# Sequence Changes in a Minibinder Modelled against a Universal Stress Protein

The target was a universal stress protein from Pseudomonadota; the sequence used may be a single domain of it.

Target sequence: MYQHILVPLDGSATAERGLREAVRLAAEQKSKLHLLHVIEDFPTLMEMSSAVSFDSVMREVRGYGEDVLSKAKAAAAAAGVTAQTSLREVTRGRIASVVIDEARSSGCDLIVMGTHGRRGFSRLALGSDADLVVRQSPVPVLLVRDDPEQS

Starting binder, a 90-residue minibinder and the first baseline: MKFKLRAFAIRRDEDGNGLAVFAFRNLDDGSYVVEAFAFDDDEGELVYEEEIEPESDEELKEILEEIWEELREKYGPNLDDEDPFRYILN

This is the structural model for those sequences.
């Protein structure tokens, strides 16, 4: 029985599978969602082509993140699930550290995230940040697998 | 000259090494400048810059995916590369 569920999102099909399950679970349990998008930090040495500034690029990247979160919040609302959103940037370390810190600071008691495996040549594996979240999370982590091997 | 970000991909491997590719549309003439950066936890470096003239969003995506794969092989062969340019911005 979970009351406040953290869902990391990046716009990928993998993350959307996690969102769908989190929404379904929250609707059944009458829990709330905390939707999180994390922007990778990269060095300011991309300052700049002659054409744009780093601040302008980051504004557009943040705008994308806000759109991901807005669409996810609308999907939750369509299922009657209350969701809040956070947009974070990595300032040091990895996306996984930000996910874990957000779960703590917002009082989440579950993390729901998607995973994917590669057919044929590799074993099923978590992405590198998802693996770190699983190993270091202070709360249970529900992993949502991608669809079985289709086509 | 005015540019708008139209597409980007940024990925980092488990060792902290990363690749970022950005496509900026020149709003004056509709051409694009593609810039790419290789980076780690401490610093980054511009490793690619080219002007391109795609005729559609589909062609833009195809070109960016080719650039991504070439740079990924050189700068980040361990990067997670699931659909790097799913983000064609309006």
């Amino acid at each position: 029985m979970y009351q406040h569920i953290l869902v990391p999102l990046d716009g990928s099909a993998t993350a959307e599978r996690g969102l769908r399950e989190a929404v379904r679970l929250a609707a059944e349990q009458k829990s709330k969602l905390h939707l999180l998008h994390v922007i990778e930090d990269f060095p300011t040495l991309m300052e700049m082509s002659s054409a744009v500034s780093f601040d302008s690029v980051m504004r557009e990247v943040r705008g994308y993140g806000e759109d991901v979160l807005s669409k996810a919040k609308a999907a939750a609302a369509a299922a009657g699930v209350t969701a809040q959103t956070s947009l974070r940037e990595v300032t040091r370390g990895r996306i996984a550290s930000v996910v874990i810190d957000e779960a703590r600071s917002s009082g989440c008691d579950l993390i729901v995230m998607g995973t994917h495996g590669r057919r044929g040549f590799s074993r099923l594996a978590l992405g590198s940040d998802a693996d770190l979240v699983v190993r270091q999370s202070p709360v249970p982590v529900l992993l949502v697998r991608d669809d079985p091997e289709q086509s | 000259m005015k540019f708008k970000l139209r597409a980007f991909a940024i990925r980092r491997d488990e060792d902290g090494n990363g690749l970022a590719v950005f496509a900026f549309r020149n709003l004056d003439d509709g051409s694009y400048v593609v810039e790419a950066f290789a980076f780690d936890d401490d610093e980054g470096e511009l490793v690619y810059e080219e002007e391109i003239e795609p005729e559609s969003d589909e062609e833009l995506k195809e070109i960016l995916e080719e650039i991504w794969e070439e740079l990924r092989e050189k700068y980040g062969p361990n990067l997670d590369d699931e659909d790097p340019f799913r983000y064609i911005l309006n």

Every structure described here was modelled, and every statement about binding is a prediction computed from such a model, not a measurement.

## Round 1: F8D + D13L

With F8D + D13L in place, the binder was predicted to bind the target less readily, so the starting design remained the baseline. F8 lay on the binder's first strand and packed on the target's V61; D8 hardly reached it. Residue 13, near the end of that strand, stayed at the margin of the target's R94 and S128 before and after. The pose also shifted, and the binder's R86 lost its salt bridge with the target's D10. A plausible reason is that a small, charged aspartate suits nonpolar V61 poorly, though the two mutations were not separated.

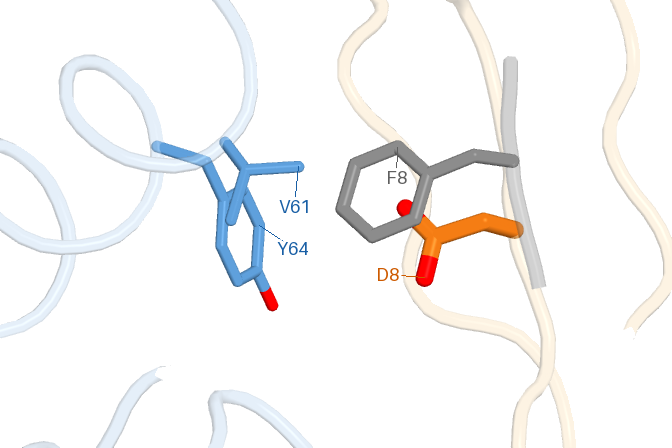
Close-up of F8D, with the old side chain in gray, the new one in orange and the target's V61 and Y64 in blue. These views use one predicted model apiece and draw its polar contacts as dashes; the text goes by what most predictions agree on, which may be fewer bonds.

## Round 2: F24W + F37L

For F24W + F37L, the model expected binding to fall, and the baseline was kept. Both phenylalanines belonged to the central strands of the binder. F24, on strand 2, packed on the target's V52 and V57, while F37, on strand 3, packed on L45 and M46. The variant could not be placed on the target with any confidence, so the new contacts of W24 and L37 could not be read. The contacts therefore leave the drop unexplained, and neither mutation can be singled out.

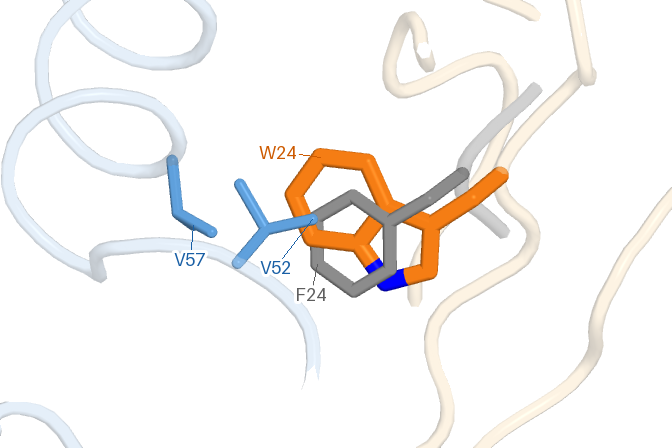
Close-up of F24W, with the target's V52 and V57.

## Round 3: F8W + R12Q

The F8W + R12Q variant was scored, and the predicted verdict was inconsequential; the baseline did not change. W8 still packed on the target's V61 and added Y64. Further along the same strand, R12 had formed a salt bridge with the target's E40, whereas Q12 came only marginally near T91 and R92. The pose shifted as well. Glutamine carries no charge to pair with E40, and the broader aromatic contact at position 8 may have made up for that loss, but the pair of mutations cannot show this directly.

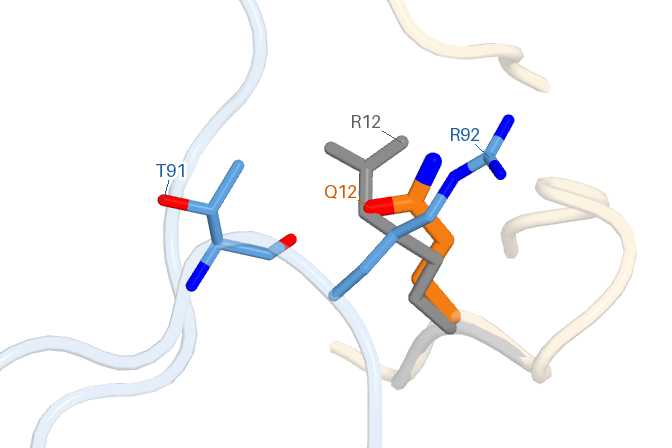
Close-up of R12Q, with the old binder laid onto the new pose and the target's T91 and R92 drawn.

## Round 4: F22W + R86Y

Per the model, binding after F22W + R86Y moved downward relative to the baseline, which stayed in place. F22, on strand 2, had packed on the target's F42, M46 and V57; W22 packed on L45, M46 and V57. On strand 5, R86 had paired with D10 and packed on S12, while Y86 packed on D10 and Y64. Around them, I88 gained contact with Y64 as Y87 and L89 lost it, and I10 no longer packed on E40. Tyrosine's lack of a positive charge to match D10 may have contributed, although W22 could also have been at fault.

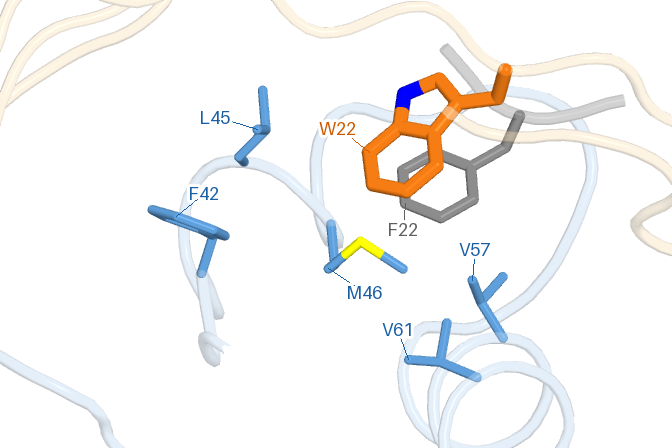
Close-up of F22W, with the target's F42, L45, M46, V57 and V61.

## Round 5: E14Q + E43W

Carrying E14Q + E43W, the binder was predicted to bind the target as before, and the baseline was retained. E14 sat in a loop after strand 1, at the edge of the target's R94 and S128; Q14 made no lasting contact. E43, in the loop between strands 3 and 4, had touched nothing on the target, and W43 only grazed L45. Since neither position carried much contact in either version, the small response is unsurprising.

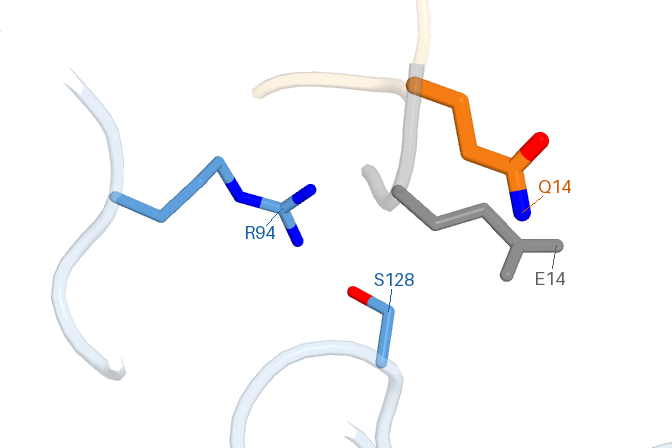
Close-up of E14Q, with the target's R94 and S128.

## Round 6: F3V + F39N

For F3V + F39N, the model expected binding to fall, and the baseline was not replaced. F3, near the start of strand 1, packed on the target's A51 and V52, but V3 made only slight contact with V52. F39, on strand 3, packed on F42 and P43, and N39 kept F42 alone. Nearby, F24 gained packing on M48 while F22 lost F42. Both new side chains are smaller than phenylalanine, and the reduced nonpolar surface is a likely cause, though the share owed to each mutation is unknown.

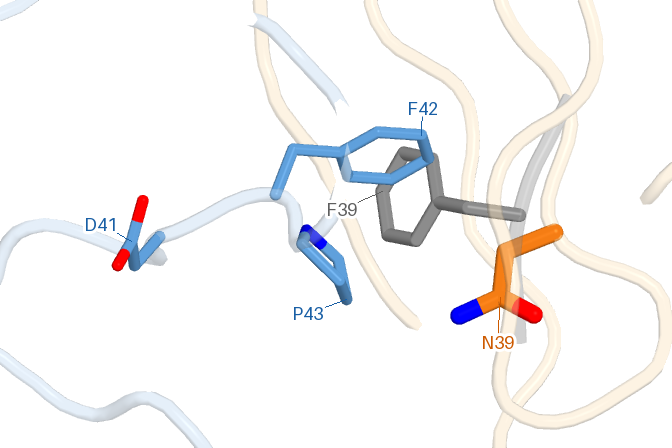
Close-up of F39N, with the target's D41, F42 and P43.

## Round 7: E14D + D42N

The model scored E14D + D42N, and its predicted verdict was again one of no consequence, leaving the baseline as it was. D14 remained in the loop at the fringe of the target's R94 and S128, just as E14 had been. Residue 42, in the loop after strand 3, had no settled contact with the target as either aspartate or asparagine. Aspartate keeps glutamate's negative charge, and nothing else at the interface changed notably, which fits the flat result.

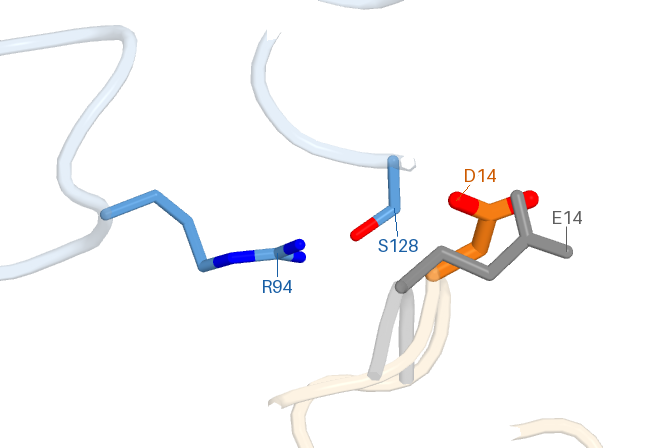
Close-up of E14D, with the target's R94 and S128.

## Round 8: V33Y + G44P

Per the model, binding after V33Y + G44P moved downward relative to the baseline, and the variant was set aside. V33, on strand 3, had no steady contact with the target, and G44, at the start of strand 4, only skirted L45. The changed binder had no dependable pose, so what Y33 and P44 did at the interface cannot be said. Proline restricts the backbone and may have disturbed the strand, but the contacts neither confirm this nor separate it from the effect of V33Y.

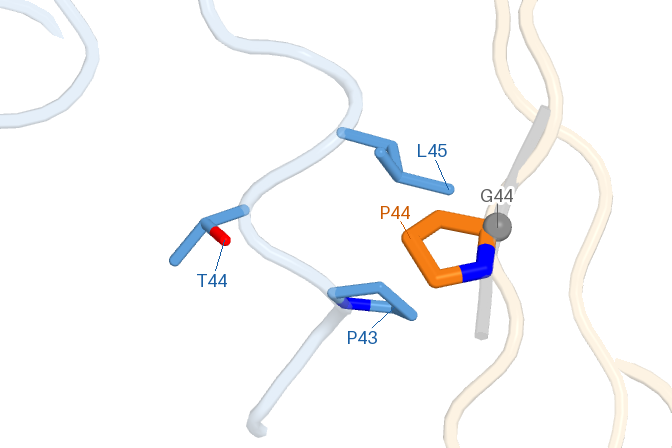
Close-up of G44P, with the variant laid onto the earlier design's pose and the target's P43, T44 and L45 drawn.

## Round 9: V33L + Y87L

With V33L + Y87L, the binder was predicted to bind the target more readily, and this variant became the new baseline. L33, on strand 3, came marginally close to the target's S49 and A51, where V33 had made no steady contact. On strand 5, Y87 had packed on Y64, but L87 scarcely met it. R86 and I88 now packed on Y64 instead, L89 let go of it, and D42 formed a salt bridge with R92. The gain may reflect this rearrangement more than any direct contact by the two leucines, and it belongs to the pair.

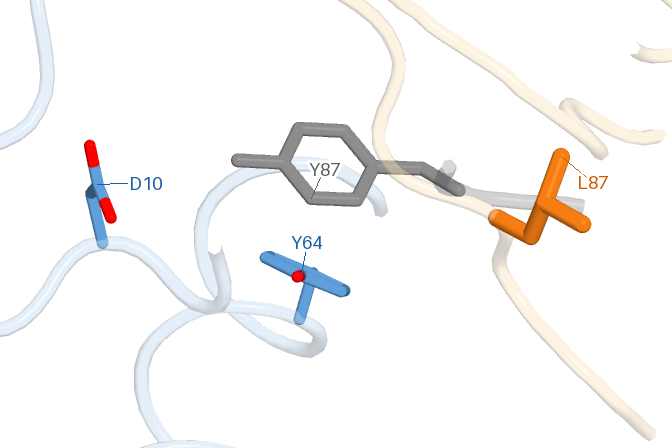
Close-up of Y87L, with the target's D10 and Y64.

## Round 10: F24W + D41E

For F24W + D41E, measured against the new baseline, the model expected binding to fall, so both mutations were dropped. W24 held the same two contacts as F24, the target's V52 and V57. In the loop after strand 3, D41 had been marginal to P43 and R92, and E41 formed a salt bridge with R92. Even so, F22 lost its packing on M48 and E35 lost its packing on S49. The bulkier tryptophan may have crowded these neighbors, at a cost the new salt bridge did not cover.

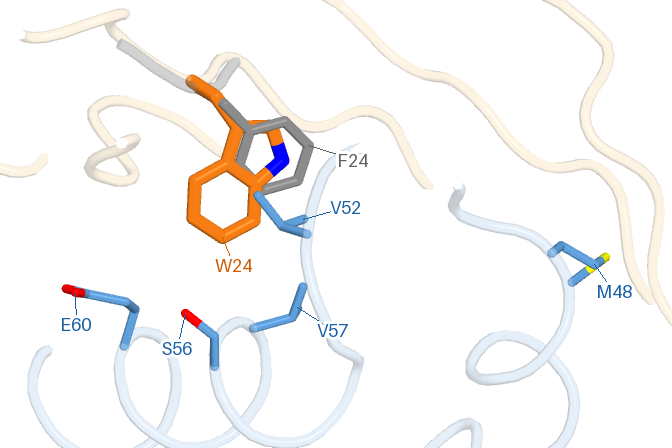
Close-up of F24W, with the target's M48, V52, S56, V57 and E60.

## Round 11: D15W + F37R

The D15W + F37R variant was scored, with a predicted verdict of inconsequential, and the baseline from round 9 stood. Residue 15, in a loop, had no steady contact with the target in either form. F37, on strand 3, had packed on the target's M46 and M48; R37 kept M48 and made a hydrogen bond to the backbone of E47. Arginine's long side chain can both pack and bond, which may be why losing an aromatic ring here cost so little.

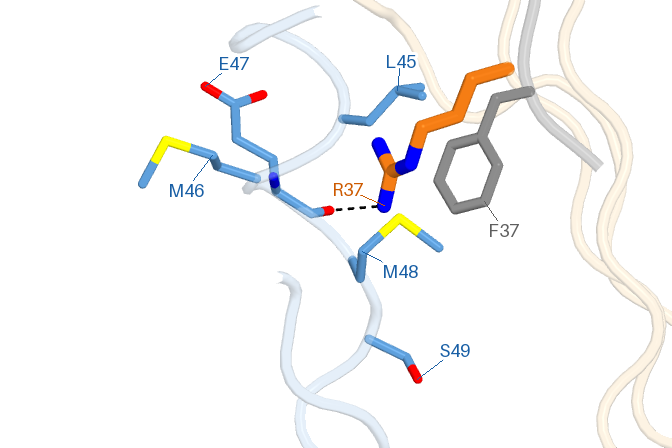
Close-up of F37R, with the target's L45, M46, E47, M48 and S49.

## Round 12: F22Y + E49Y

Per the model, binding after F22Y + E49Y moved downward relative to the baseline, which was left unchanged. F22 had packed on the target's F42, M48 and V57, whereas Y22 packed on M46 and V57. Residue 49, on strand 4, was peripheral throughout, near the target's S49 as glutamate and near S50 as tyrosine. The pose shifted, and F37 gained packing on S49. Tyrosine's added hydroxyl may be a poor match for this largely nonpolar patch, but E49Y was changed at the same time.

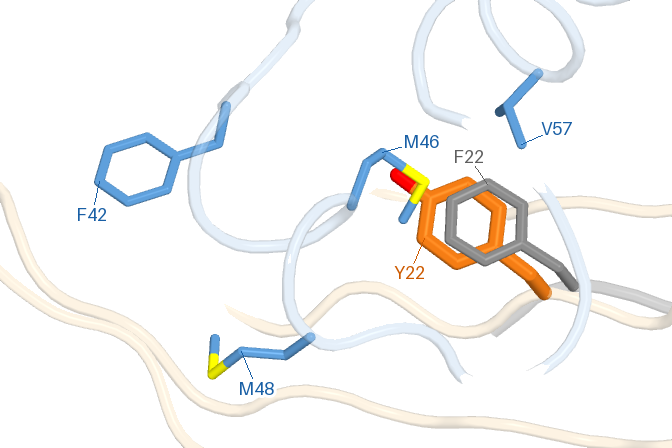
Close-up of F22Y, with the target's F42, M46, M48 and V57.

## Round 13: F3W + L5M

Given F3W + L5M, the binder was predicted to bind the target as before, and the baseline carried on. Both residues sat on strand 1. W3 packed on the target's A51, as F3 had, and M5 packed on E60, as L5 had. Each mutation replaced one sizeable nonpolar side chain with another, and the preserved contacts probably account for the level result.

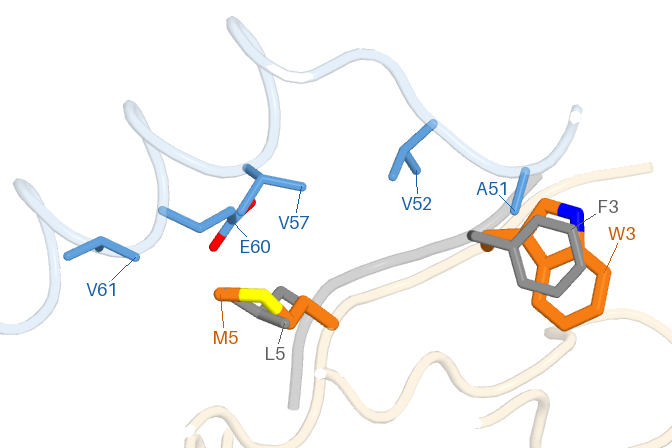
Close-up of F3W and L5M, with the target's A51, V52, V57, E60 and V61.

## Round 14: F3R + K4R

For F3R + K4R, the model expected binding to hold, and the baseline was kept. R3 still packed on the target's A51 despite its charge. Beside it, residue 4 stayed at the margin of E60 as lysine and as arginine, with its positive charge intact. A long side chain at position 3 may be enough to maintain the contact with A51, whether or not it is aromatic.

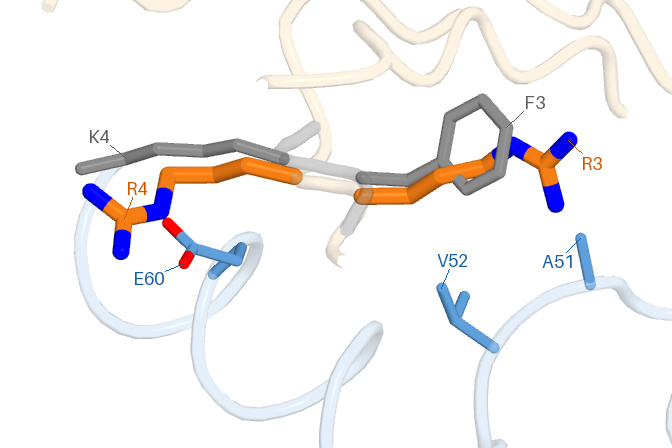
Close-up of F3R and K4R, with the target's A51, V52 and E60.

## Round 15: D40N + L46K

The model scored D40N + L46K and returned a predicted verdict of beneficial, so this variant replaced the baseline. D40, in the loop after strand 3, had only brushed the target's P43; N40 made a hydrogen bond to T44 through its own backbone. On strand 4, L46 had no steady contact, and K46 came marginally near M48 and S49. The pose shifted: R12 packed on F42, A20 on L45 and F22 on F54, while F22 lost M48 and E35 lost S49. Because the new bond does not involve asparagine's side chain, the gain may stem largely from the shifted pose.

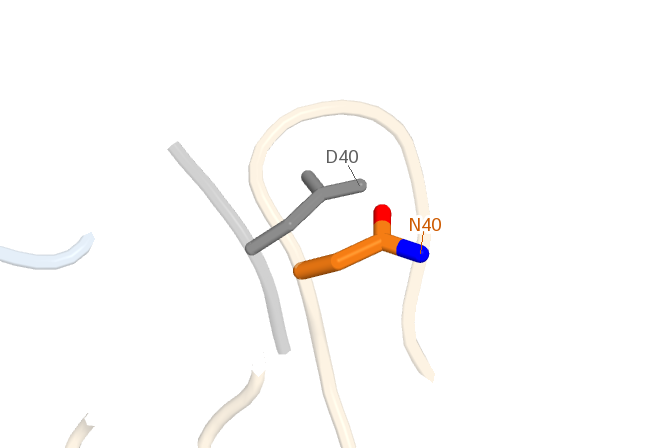
Close-up of D40N, with no target residue close enough to be drawn.

## Round 16: K4E + R86L

Per the model, binding after K4E + R86L moved sharply downward relative to the baseline, and neither mutation was carried forward. On strand 5, R86 had held the target's D10 by a salt bridge and a hydrogen bond to its backbone, and had packed on G11, S12 and Y64. L86 packed only on D10 and Y64. E4 came marginally near E60. The pose shifted, F22 lost F54, and E35 lost both its packing on S50 and its bond to the backbone of A51. Leucine cannot pair with a charged aspartate, which probably explains much of the drop, though K4E was not tested alone.

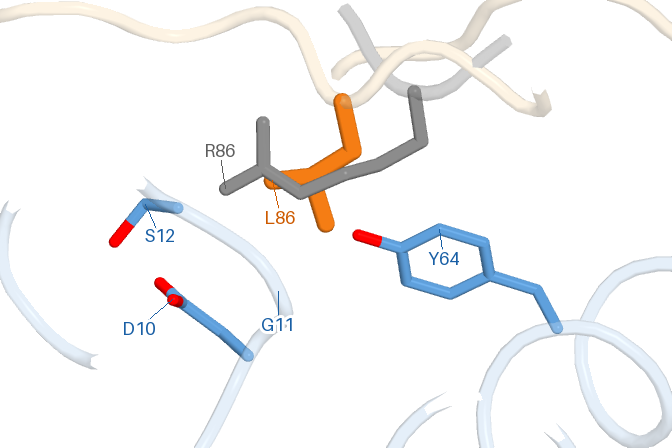
Close-up of R86L, with the target's D10, G11, S12 and Y64.

## Round 17: L5H + R12Y

With L5H + R12Y, the binder was predicted to bind the target far less readily, and the baseline from round 15 remained. Both positions were on strand 1. L5 had packed on the target's E60, and R12 had packed on F42 and made a hydrogen bond to the backbone of T91. No trustworthy placement emerged for the variant, so the contacts of H5 and Y12 are unknown. The size of the loss is clear in the prediction, but its cause is not.

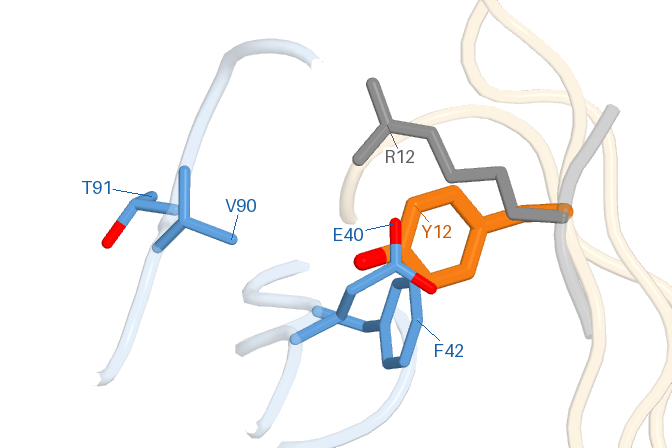
Close-up of R12Y, with the variant laid onto the earlier design's pose and the target's E40, F42, V90 and T91 drawn.

## The Best Design

The best design overall was the round 15 variant, which combined V33L, Y87L, D40N and L46K. It was predicted to bind far better than the starting design, with a confidently modelled interface.

Final binder: MKFKLRAFAIRRDEDGNGLAVFAFRNLDDGSYLVEAFAFNDDEGEKVYEEEIEPESDEELKEILEEIWEELREKYGPNLDDEDPFRLILN

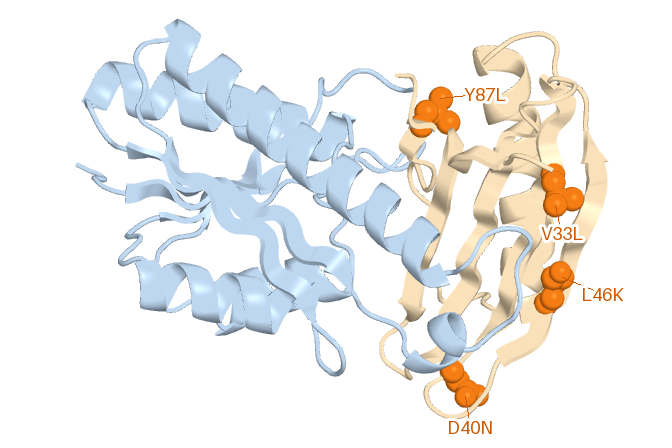
The whole final complex, with the target in pale blue, the binder in pale orange and the side chains that differ from the start as orange spheres.

## What This Target Wants from a Binder

The predictions favor a nonpolar, largely aromatic face on the binder's first three strands, set against the target's L45, F54, V57 and V61 and their neighbors. Positions 22 and 24 appear best served by phenylalanine: tryptophan and tyrosine at 22, and tryptophan twice at 24, all came with predicted losses, though always alongside another mutation. Position 8 accepted phenylalanine or tryptophan, while aspartate appeared in a weaker variant. Position 3 seems to need reach more than aromaticity, since tryptophan and arginine were tolerated and the smaller valine was part of a loss. Position 37 tolerated arginine, and position 5 tolerated methionine.

At the edge of this face, the target's D10 calls for a positive charge. R86 supplied it, and both replacements, tyrosine and leucine, accompanied predicted losses, the second of them large. R12 is less settled: glutamine was tolerated in the starting design, but tyrosine came with a large loss in a later one, together with L5H.

Loop positions such as 14, 15 and 43 had little predicted influence. Changes away from the main contacts could still matter, as the two improved variants suggest, perhaps by resettling the pose. The predictions therefore favor keeping F22, F24 and R86, avoiding small or acidic side chains where the binder meets nonpolar surface, and not counting on one added salt bridge to repay disturbed packing.